# Tuning a minibinder against a Hymenobacter DUF6952 protein

The target was a DUF6952 family protein from Hymenobacter, or possibly one domain of it. Its site was mostly helical, mixing aliphatic and aromatic side chains with arginines and glutamates.

Target sequence: MQIPVITHLVETQSLASLQAAEVALLAGRPPAIDVPGADAAEQLTHVLVAQRWRHYMQAHGTGIAAARRAFAQRIRTWVGEQR

The 94-residue starting minibinder: NILRKLIKKAIRKVIRIFKDYEPLKETLKELKKLLDKVENDEIDDEELREELSRILSKLVFKFYREGKKSSSSEKALLKLIEINAKIDEIFDEN

A model of the two together, with the target as the first chain:
């Protein structure tokens, strides 16, 4: 998974386009948009994270940088909970 | 090595969450094998990054395609995605 790929998808694709790509990948079909990834699994991961960033942006009225920070902060919290 | 400690903790948590999830059983065996290599210091950082990213993406794909979605299953999936992203970020910093 590559953060620059996710950033580019959020910047260039609508939520509807990302959702259509998810459906195509799960059906074993090539997505209509260009989704970088070594295989369908990496492509799906990029699309799913991009969708979550867009949902965050809409729910909080924020830009992509805030969504990326919130995503990174959740990882830090989860790691801190490990023993 | 702090990075290795975090990765081992993440792998163990993933295995524990999905241990009884039949559709992921084979891919979890790959993850357990990777954990053994990390515990025995049999893998370098670049190879570890590549293998972990591949296996986690495969888990995500199989979970979405074959798994029954629930609130707790979705949380576990999101944590897999978040771990993968953090690992890539840590490797890019170093």
């Amino acid at each position: 998974m590559q953060i620059p790929v996710i950033t580019h998808l959020v910047e260039t694709q609508s939520l509807a386009s990302l959702q259509a790509a998810e459906v195509a990948l799960l059906a074993g079909r090539p997505p209509a948009i260009d989704v970088p990834g070594a295989d369908a699994a990496e492509q799906l991961t990029h699309v799913l994270v991009a969708q979550r960033w867009r949902h965050y942006m809409q729910a909080h009225g924020t830009g992509i940088a805030a969504a990326r920070r919130a995503f990174a902060q959740r990882i830090r919290t989860w790691v801190g909970e490990q023993r | 090595n702090i990075l290795r400690k975090l990765i081992k903790k993440a792998i163990r948590k993933v295995i524990r969450i999905f241990k009884d999830y039949e559709p992921l059983k084979e891919t979890l065996k790959e993850l357990k094998k990777l954990l053994d290599k990390v515990e025995n210091d049999e893998i370098d950082d670049e190879e570890l990054r590549e293998e972990l990213s591949r296996i986690l993406s495969k888990l995500v794909f199989k979970f979405y395609r074959e798994g029954k979605k629930s609130s707790s299953s979705e949380k576990a999936l999101l944590k897999l995605i978040e771990i993968n992203a953090k690992i890539d970020e840590i490797f890019d910093e170093n």

All structures and binding outcomes described here were computed, not measured. Each mutant was built from, and compared with, the parent sequence, meaning the best design up to that point. The first parent could not be placed on the target with confidence.

## 1. S57→A

Within the binder, the S57→A change in helix 3 decreased predicted affinity. Neither version had a reliable pose, so contacts could not explain the drop.

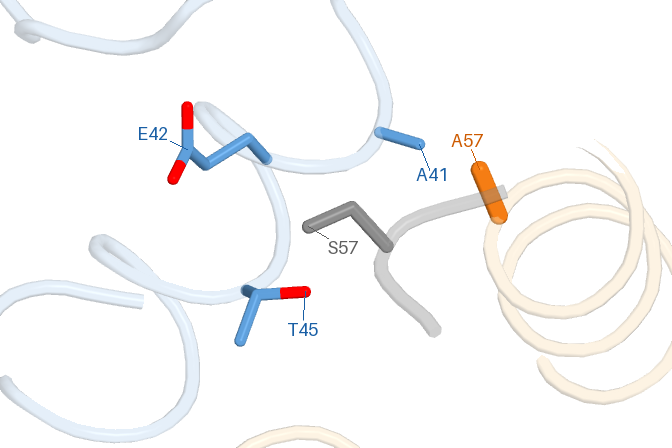
S57→A, with the old side chain in gray, the new one in orange, and target A41, E42 and T45 in blue. These views use one predicted model apiece and draw its polar contacts as dashes; a bond that most other predictions lack is treated as absent in the text.

## 2. L6→F, E82→G and I83→P

Compared with the parent sequence, the binder carrying L6→F in helix 1 and E82→G and I83→P in helix 4 showed a loss of predicted affinity. Its placement remained uncertain. Glycine and proline both tend to destabilize helices, so the adjacent pair may have weakened helix 4.

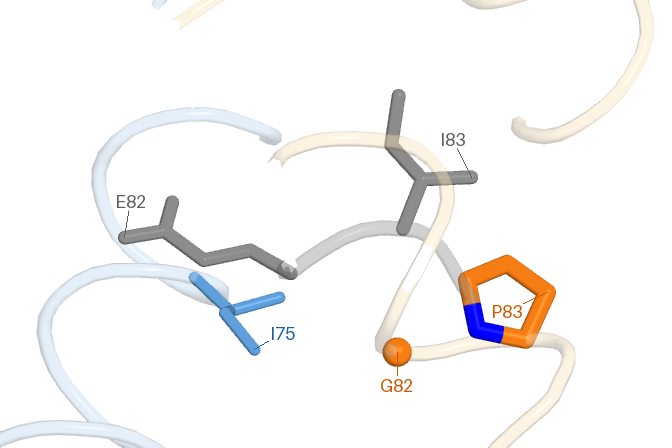
E82→G and I83→P with target I75, the old binder laid onto the new pose.

## 3. K9→E, Y64→F and I83→L

Under K9→E, Y64→F and I83→L, in helices 1, 3 and 4 respectively, modelled binding was worse. The mutations reversed a charge, removed a hydroxyl from a ring and reshaped a hydrophobic side chain, but there was still no dependable interface to interpret.

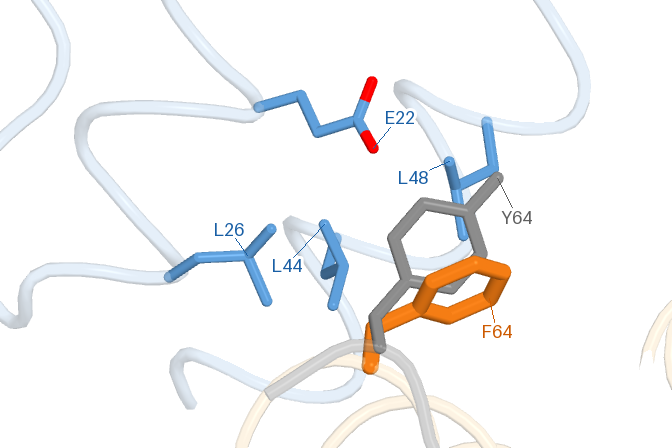
Y64→F with target E22, L26, L44 and L48.

## 4. I7→V, Y64→T and D88→T

The I7→V, Y64→T and D88→T form of the binder was predicted to grip the target far more tightly. A confident pose emerged, with T64 in helix 3 resting against target L26 and L44. T88 in helix 4 grazed target M1, while V7 in helix 1 made no consistent contact.

Compact threonine may have fitted against the leucines where an aromatic ring could not, and removing the charge at binder position 88 may have suited the nearby methionine side chain. No mutation was tested alone, and all three entered the parent sequence.

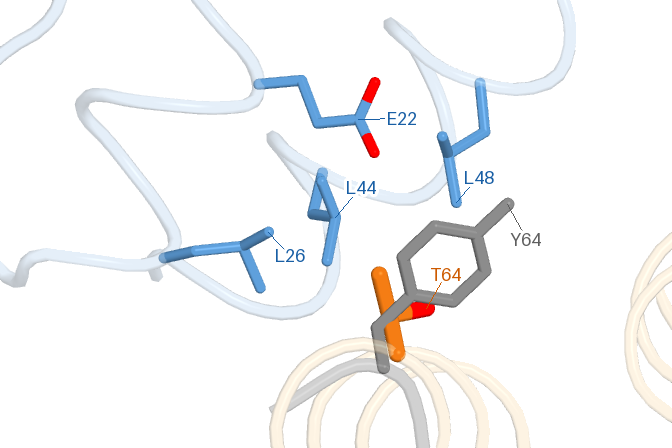
Y64→T with target E22, L26, L44 and L48.

## 5. K9→E, K13→R and E89→D

With K9→E, K13→R and E89→D, the computed interaction was disfavoured. In helix 1, K9 had sat near the like charge of target R83, whereas E9 found no lasting partner. R13 kept lysine's contacts with target W78 and Q82.

In helix 4, E89 had formed a salt bridge with target R76, which the shorter D89 hardly reached. That loss may have outweighed any relief from repulsion.

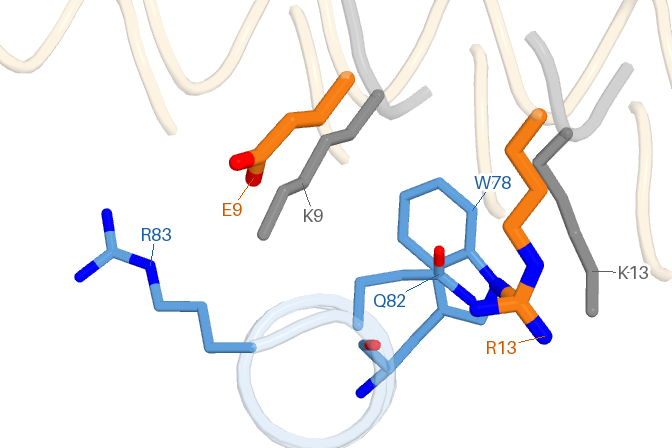
K13→R and K9→E with target W78, Q82 and R83.

## 6. K5→Q

Predicted binding strength for the K5→Q mutant was lower than for the parent sequence. Neither residue at this helix 1 position engaged the target consistently. Binder K9 no longer sat near target R83, which should if anything have helped, so the contacts left this result unexplained.

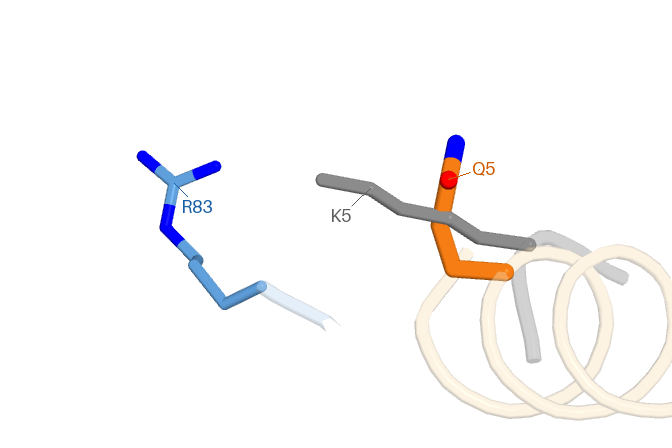
K5→Q with target R83.

## 7. K13→W

The K13→W change in helix 1 decreased the binder's modelled affinity. Lysine had lain against target W78 and Q82, but tryptophan kept only Q82. The flexible carbon chain of lysine can settle along an aromatic ring, and a bulky, rigid replacement may have been unable to do so here.

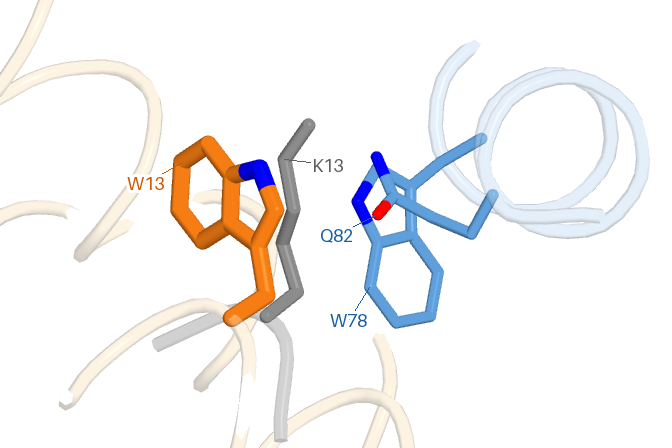
K13→W with target W78 and Q82.

## 8. I83→P

Relative to the parent sequence, the binder carrying I83→P showed a large loss of predicted affinity. I83 had made no regular target contact, yet the mutant could no longer be placed reliably. Proline cannot donate a backbone hydrogen bond, so it probably distorted helix 4 and the interface residues along it.

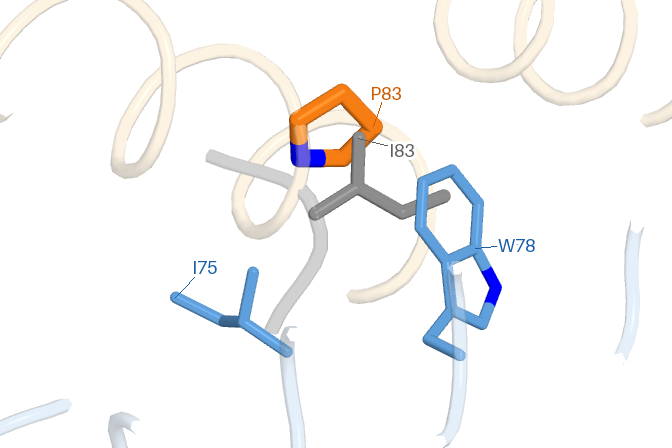
I83→P with target I75 and W78.

## 9. S57→K

Under S57→K, computed binding was worse. Lysine kept serine's contact with target A41 and added a salt bridge to target D39. Elsewhere, however, binder F61 lost target A40 and binder N84 lost target M1. Fitting a long side chain into this part of helix 3 may have cost more in packing than the charge pair returned.

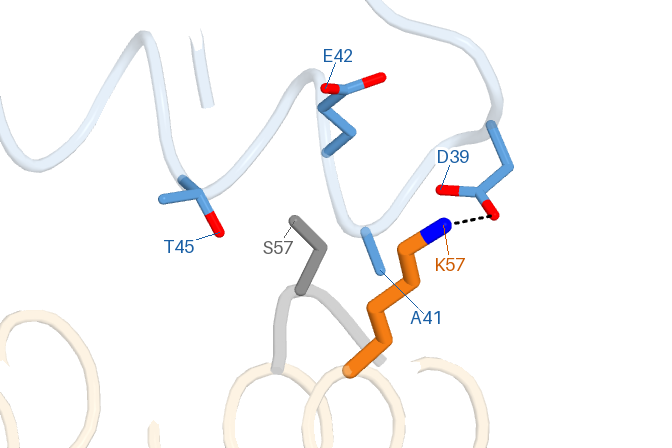
S57→K with target D39, A41, E42 and T45.

## 10. S53→N

The S53→N form was predicted to hold the target far more tightly. Serine, in helix 3, had hydrogen-bonded to the backbone of target M1. Asparagine kept that bond and added one to target E42, which binder S57 now also touched. The longer amide side chain, both a donor and an acceptor, plausibly helped by linking two parts of the target. N53 joined the parent sequence.

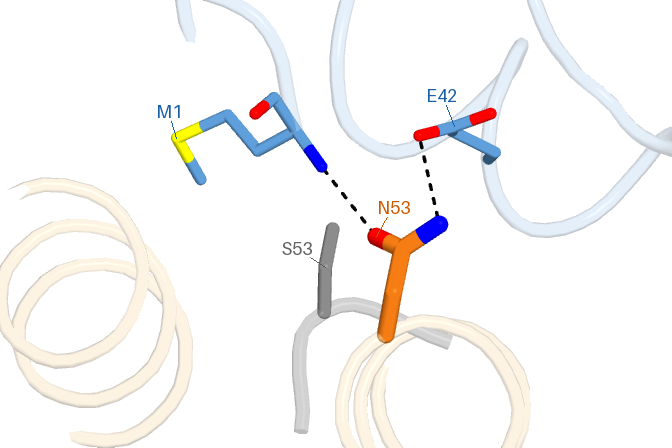
S53→N with target M1 and E42.

## 11. K68→R

With K68→R, the modelled interaction was essentially unaffected. This binder loop position kept its positive charge and had no persistent target contact in either form. The parent sequence retained lysine.

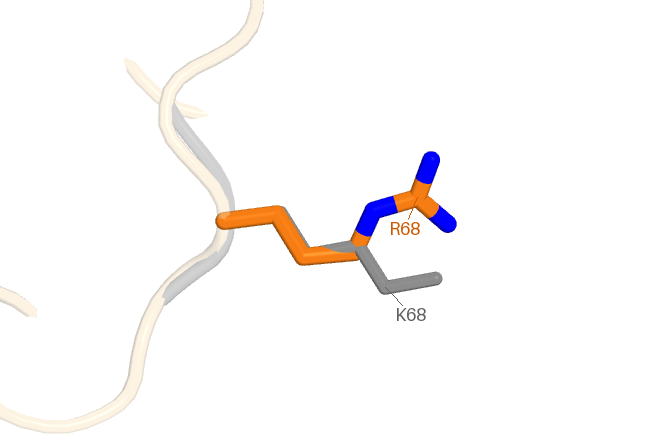
K68→R, with no target residue close enough to be drawn.

## 12. A85→L

Predicted binding strength for the A85→L mutant was higher than for the parent sequence. Alanine, in helix 4, had touched target M1, F71 and I75. Leucine gave up I75 but reached target V49 and W53, apparently filling a hydrophobic pocket more completely.

The pose also shifted. Binder T64 gained target L48, binder I81 gained target V49, and binder E74 formed a salt bridge with target R52, while binder K86 left target V79. L85 was carried forward.

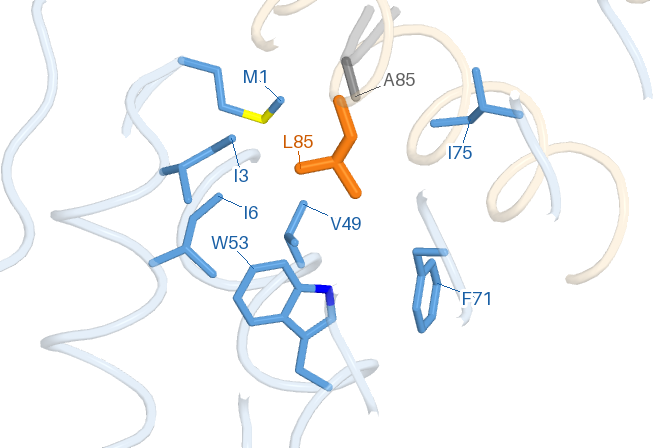
A85→L with target M1, I3, I6, V49, W53, F71 and I75.

## 13. L78→Q

The L78→Q change in helix 4 did not appreciably alter predicted affinity. Leucine had leaned on target R52, whereas glutamine only brushed target R52, F71 and R74. Binder I81 picked up R52 and binder V60 lost target T45, so gains and losses may have balanced. The mutation was not kept.

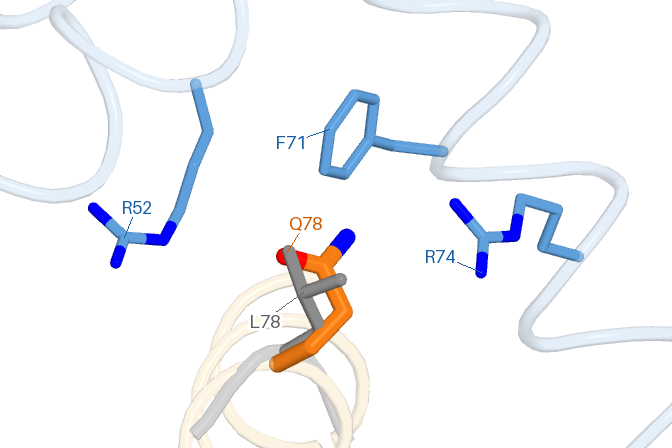
L78→Q with target R52, F71 and R74.

## 14. S57→A

Against the current parent sequence, the binder carrying S57→A showed about the same computed affinity. Alanine kept target A41 but lost target E42. Both hydrogen bonds from binder N53 disappeared too, as did the contact between binder V60 and target T45.

The contacts did not explain this tolerance, which cautioned against crediting the S53→N gain to hydrogen bonding alone. Serine stayed.

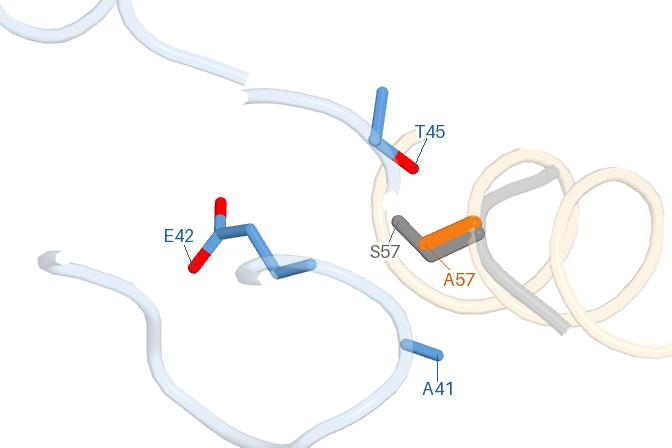
S57→A with target A41, E42 and T45.

## 15. K9→S, T64→M and T88→L

Under K9→S, T64→M and T88→L, predicted binding was far worse, and the pose became uncertain. K9 had only skimmed target W78 and Q82, but T64 had nestled against target L26, L44 and L48, and T88 against target M1 and I3. Larger side chains may have overfilled one or both threonine sites, although the three effects could not be separated.

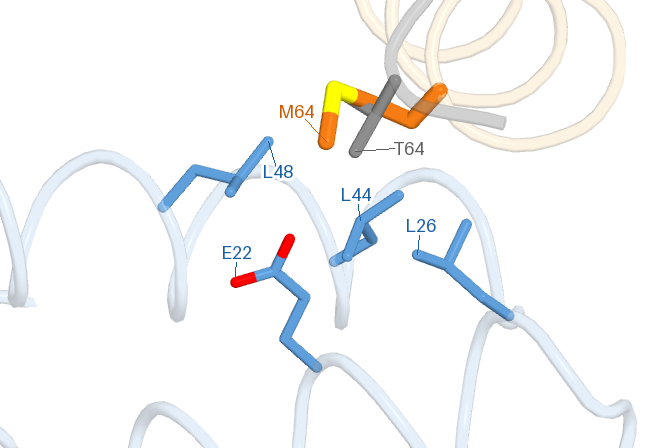
T64→M with target E22, L26, L44 and L48.

## 16. L6→Q, L85→A and K86→R

The L6→Q, L85→A and K86→R form was expected to grip the target less tightly. Polar Q6 lost leucine's contact with target V79, and A85 no longer reached target V49 or W53. R86 kept target I75, traded W78 for V79 and approached the like charge of target R76. Reduced hydrophobic packing was a likely contributor, consistent with the earlier A85→L result.

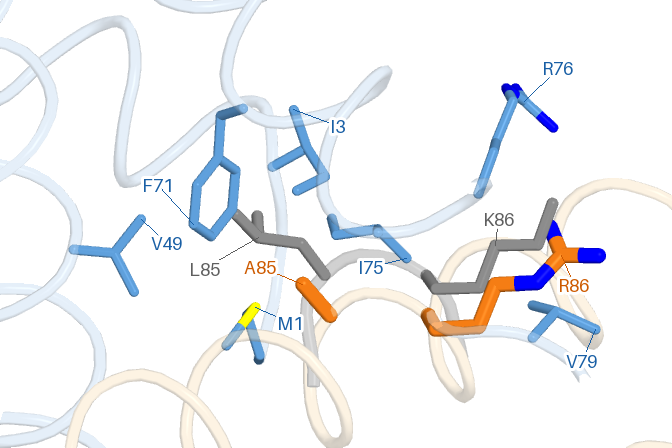
L85→A and K86→R with target residues including M1, V49, F71, I75, R76 and V79.

## 17. F61→L, R65→M and E82→S

With F61→L, R65→M and E82→S, the computed interaction was largely unaffected. In helix 3, the smaller L61 retained target A41 and L44 but lost L26 and A40. M65, like arginine, just grazed target L26.

In helix 4, S82 lost glutamate's salt bridge to target R74, yet still touched target R74 and I75 and hydrogen-bonded to the backbone of target F71. That bond may have offset the losses. None of these mutations was kept.

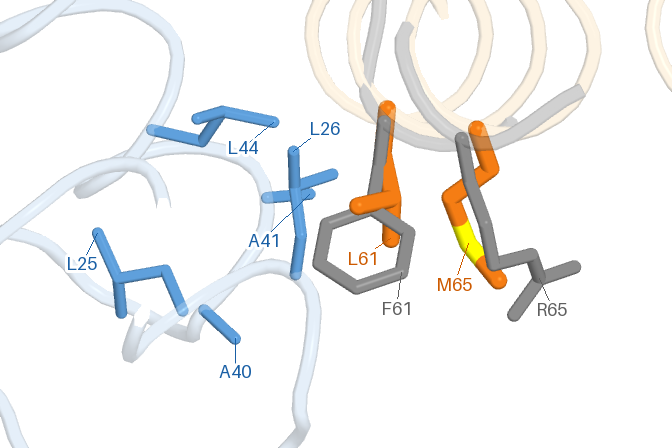
F61→L and R65→M with target L25, L26, A40, A41 and L44.

## 18. K9→R, L78→Q and K86→R

Predicted binding strength for the K9→R, L78→Q and K86→R mutant was roughly level with the parent sequence. R9 exchanged faint contacts with target W78 and Q82 for packing and a backbone hydrogen bond at target V79. Q78 met target F71 instead of R52.

R86 kept target I75, lost W78 and formed a salt bridge with target E81, but also lay against positive target R76. Repulsion may have cancelled the new attractions. The parent sequence stood.

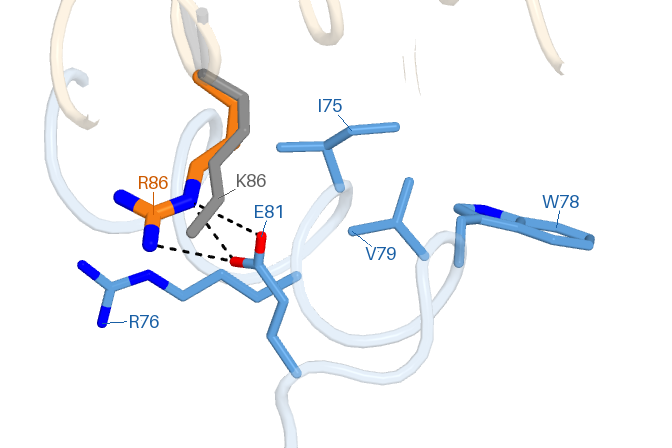
K86→R with target I75, R76, W78, V79 and E81.

## The resulting design

The best design was mutant 12, carrying I7→V, S53→N, Y64→T, A85→L and D88→T. It had a confidently modelled interface and far better predicted binding than the start.

Final sequence: NILRKLVKKAIRKVIRIFKDYEPLKETLKELKKLLDKVENDEIDDEELREELNRILSKLVFKFTREGKKSSSSEKALLKLIEINLKITEIFDEN

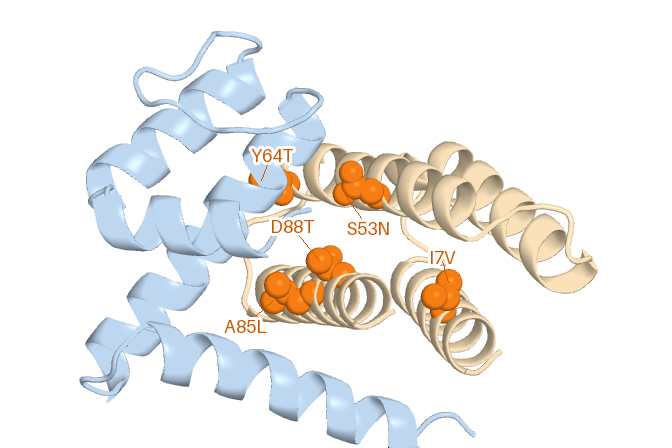
The final complex, with the target in pale blue, the binder in pale orange and side chains that differ from the start as orange spheres.

## What this target wants from a binder

The predictions favoured an interface carried by binder helices 3 and 4, with side chains sized to their sites. Position 85 preferred leucine to alanine against target M1, V49, W53 and F71. Compact threonines appeared to suit position 64, against target L26, L44 and L48, and position 88, against target M1 and I3, though neither was tested alone. Binder F61 and I81 extended the hydrophobic surface, while L6, A10 and K13 in helix 1 covered target W78 and V79.

Among polar positions, the predictions favoured asparagine at binder position 53, near target M1 and E42, and a small residue at 57. Binder E74, E82 and E89 paired with target R52, R74 and R68 in the final model, although serine at 82 was tolerated alongside other mutations.

The predictions argued against proline in helix 4, tryptophan at binder position 13, glutamine at 5, lysine at 57 and, more tentatively, bulky residues at 64 and 88. An added salt bridge did not reliably help, especially when it came with lost packing or a like charge nearby.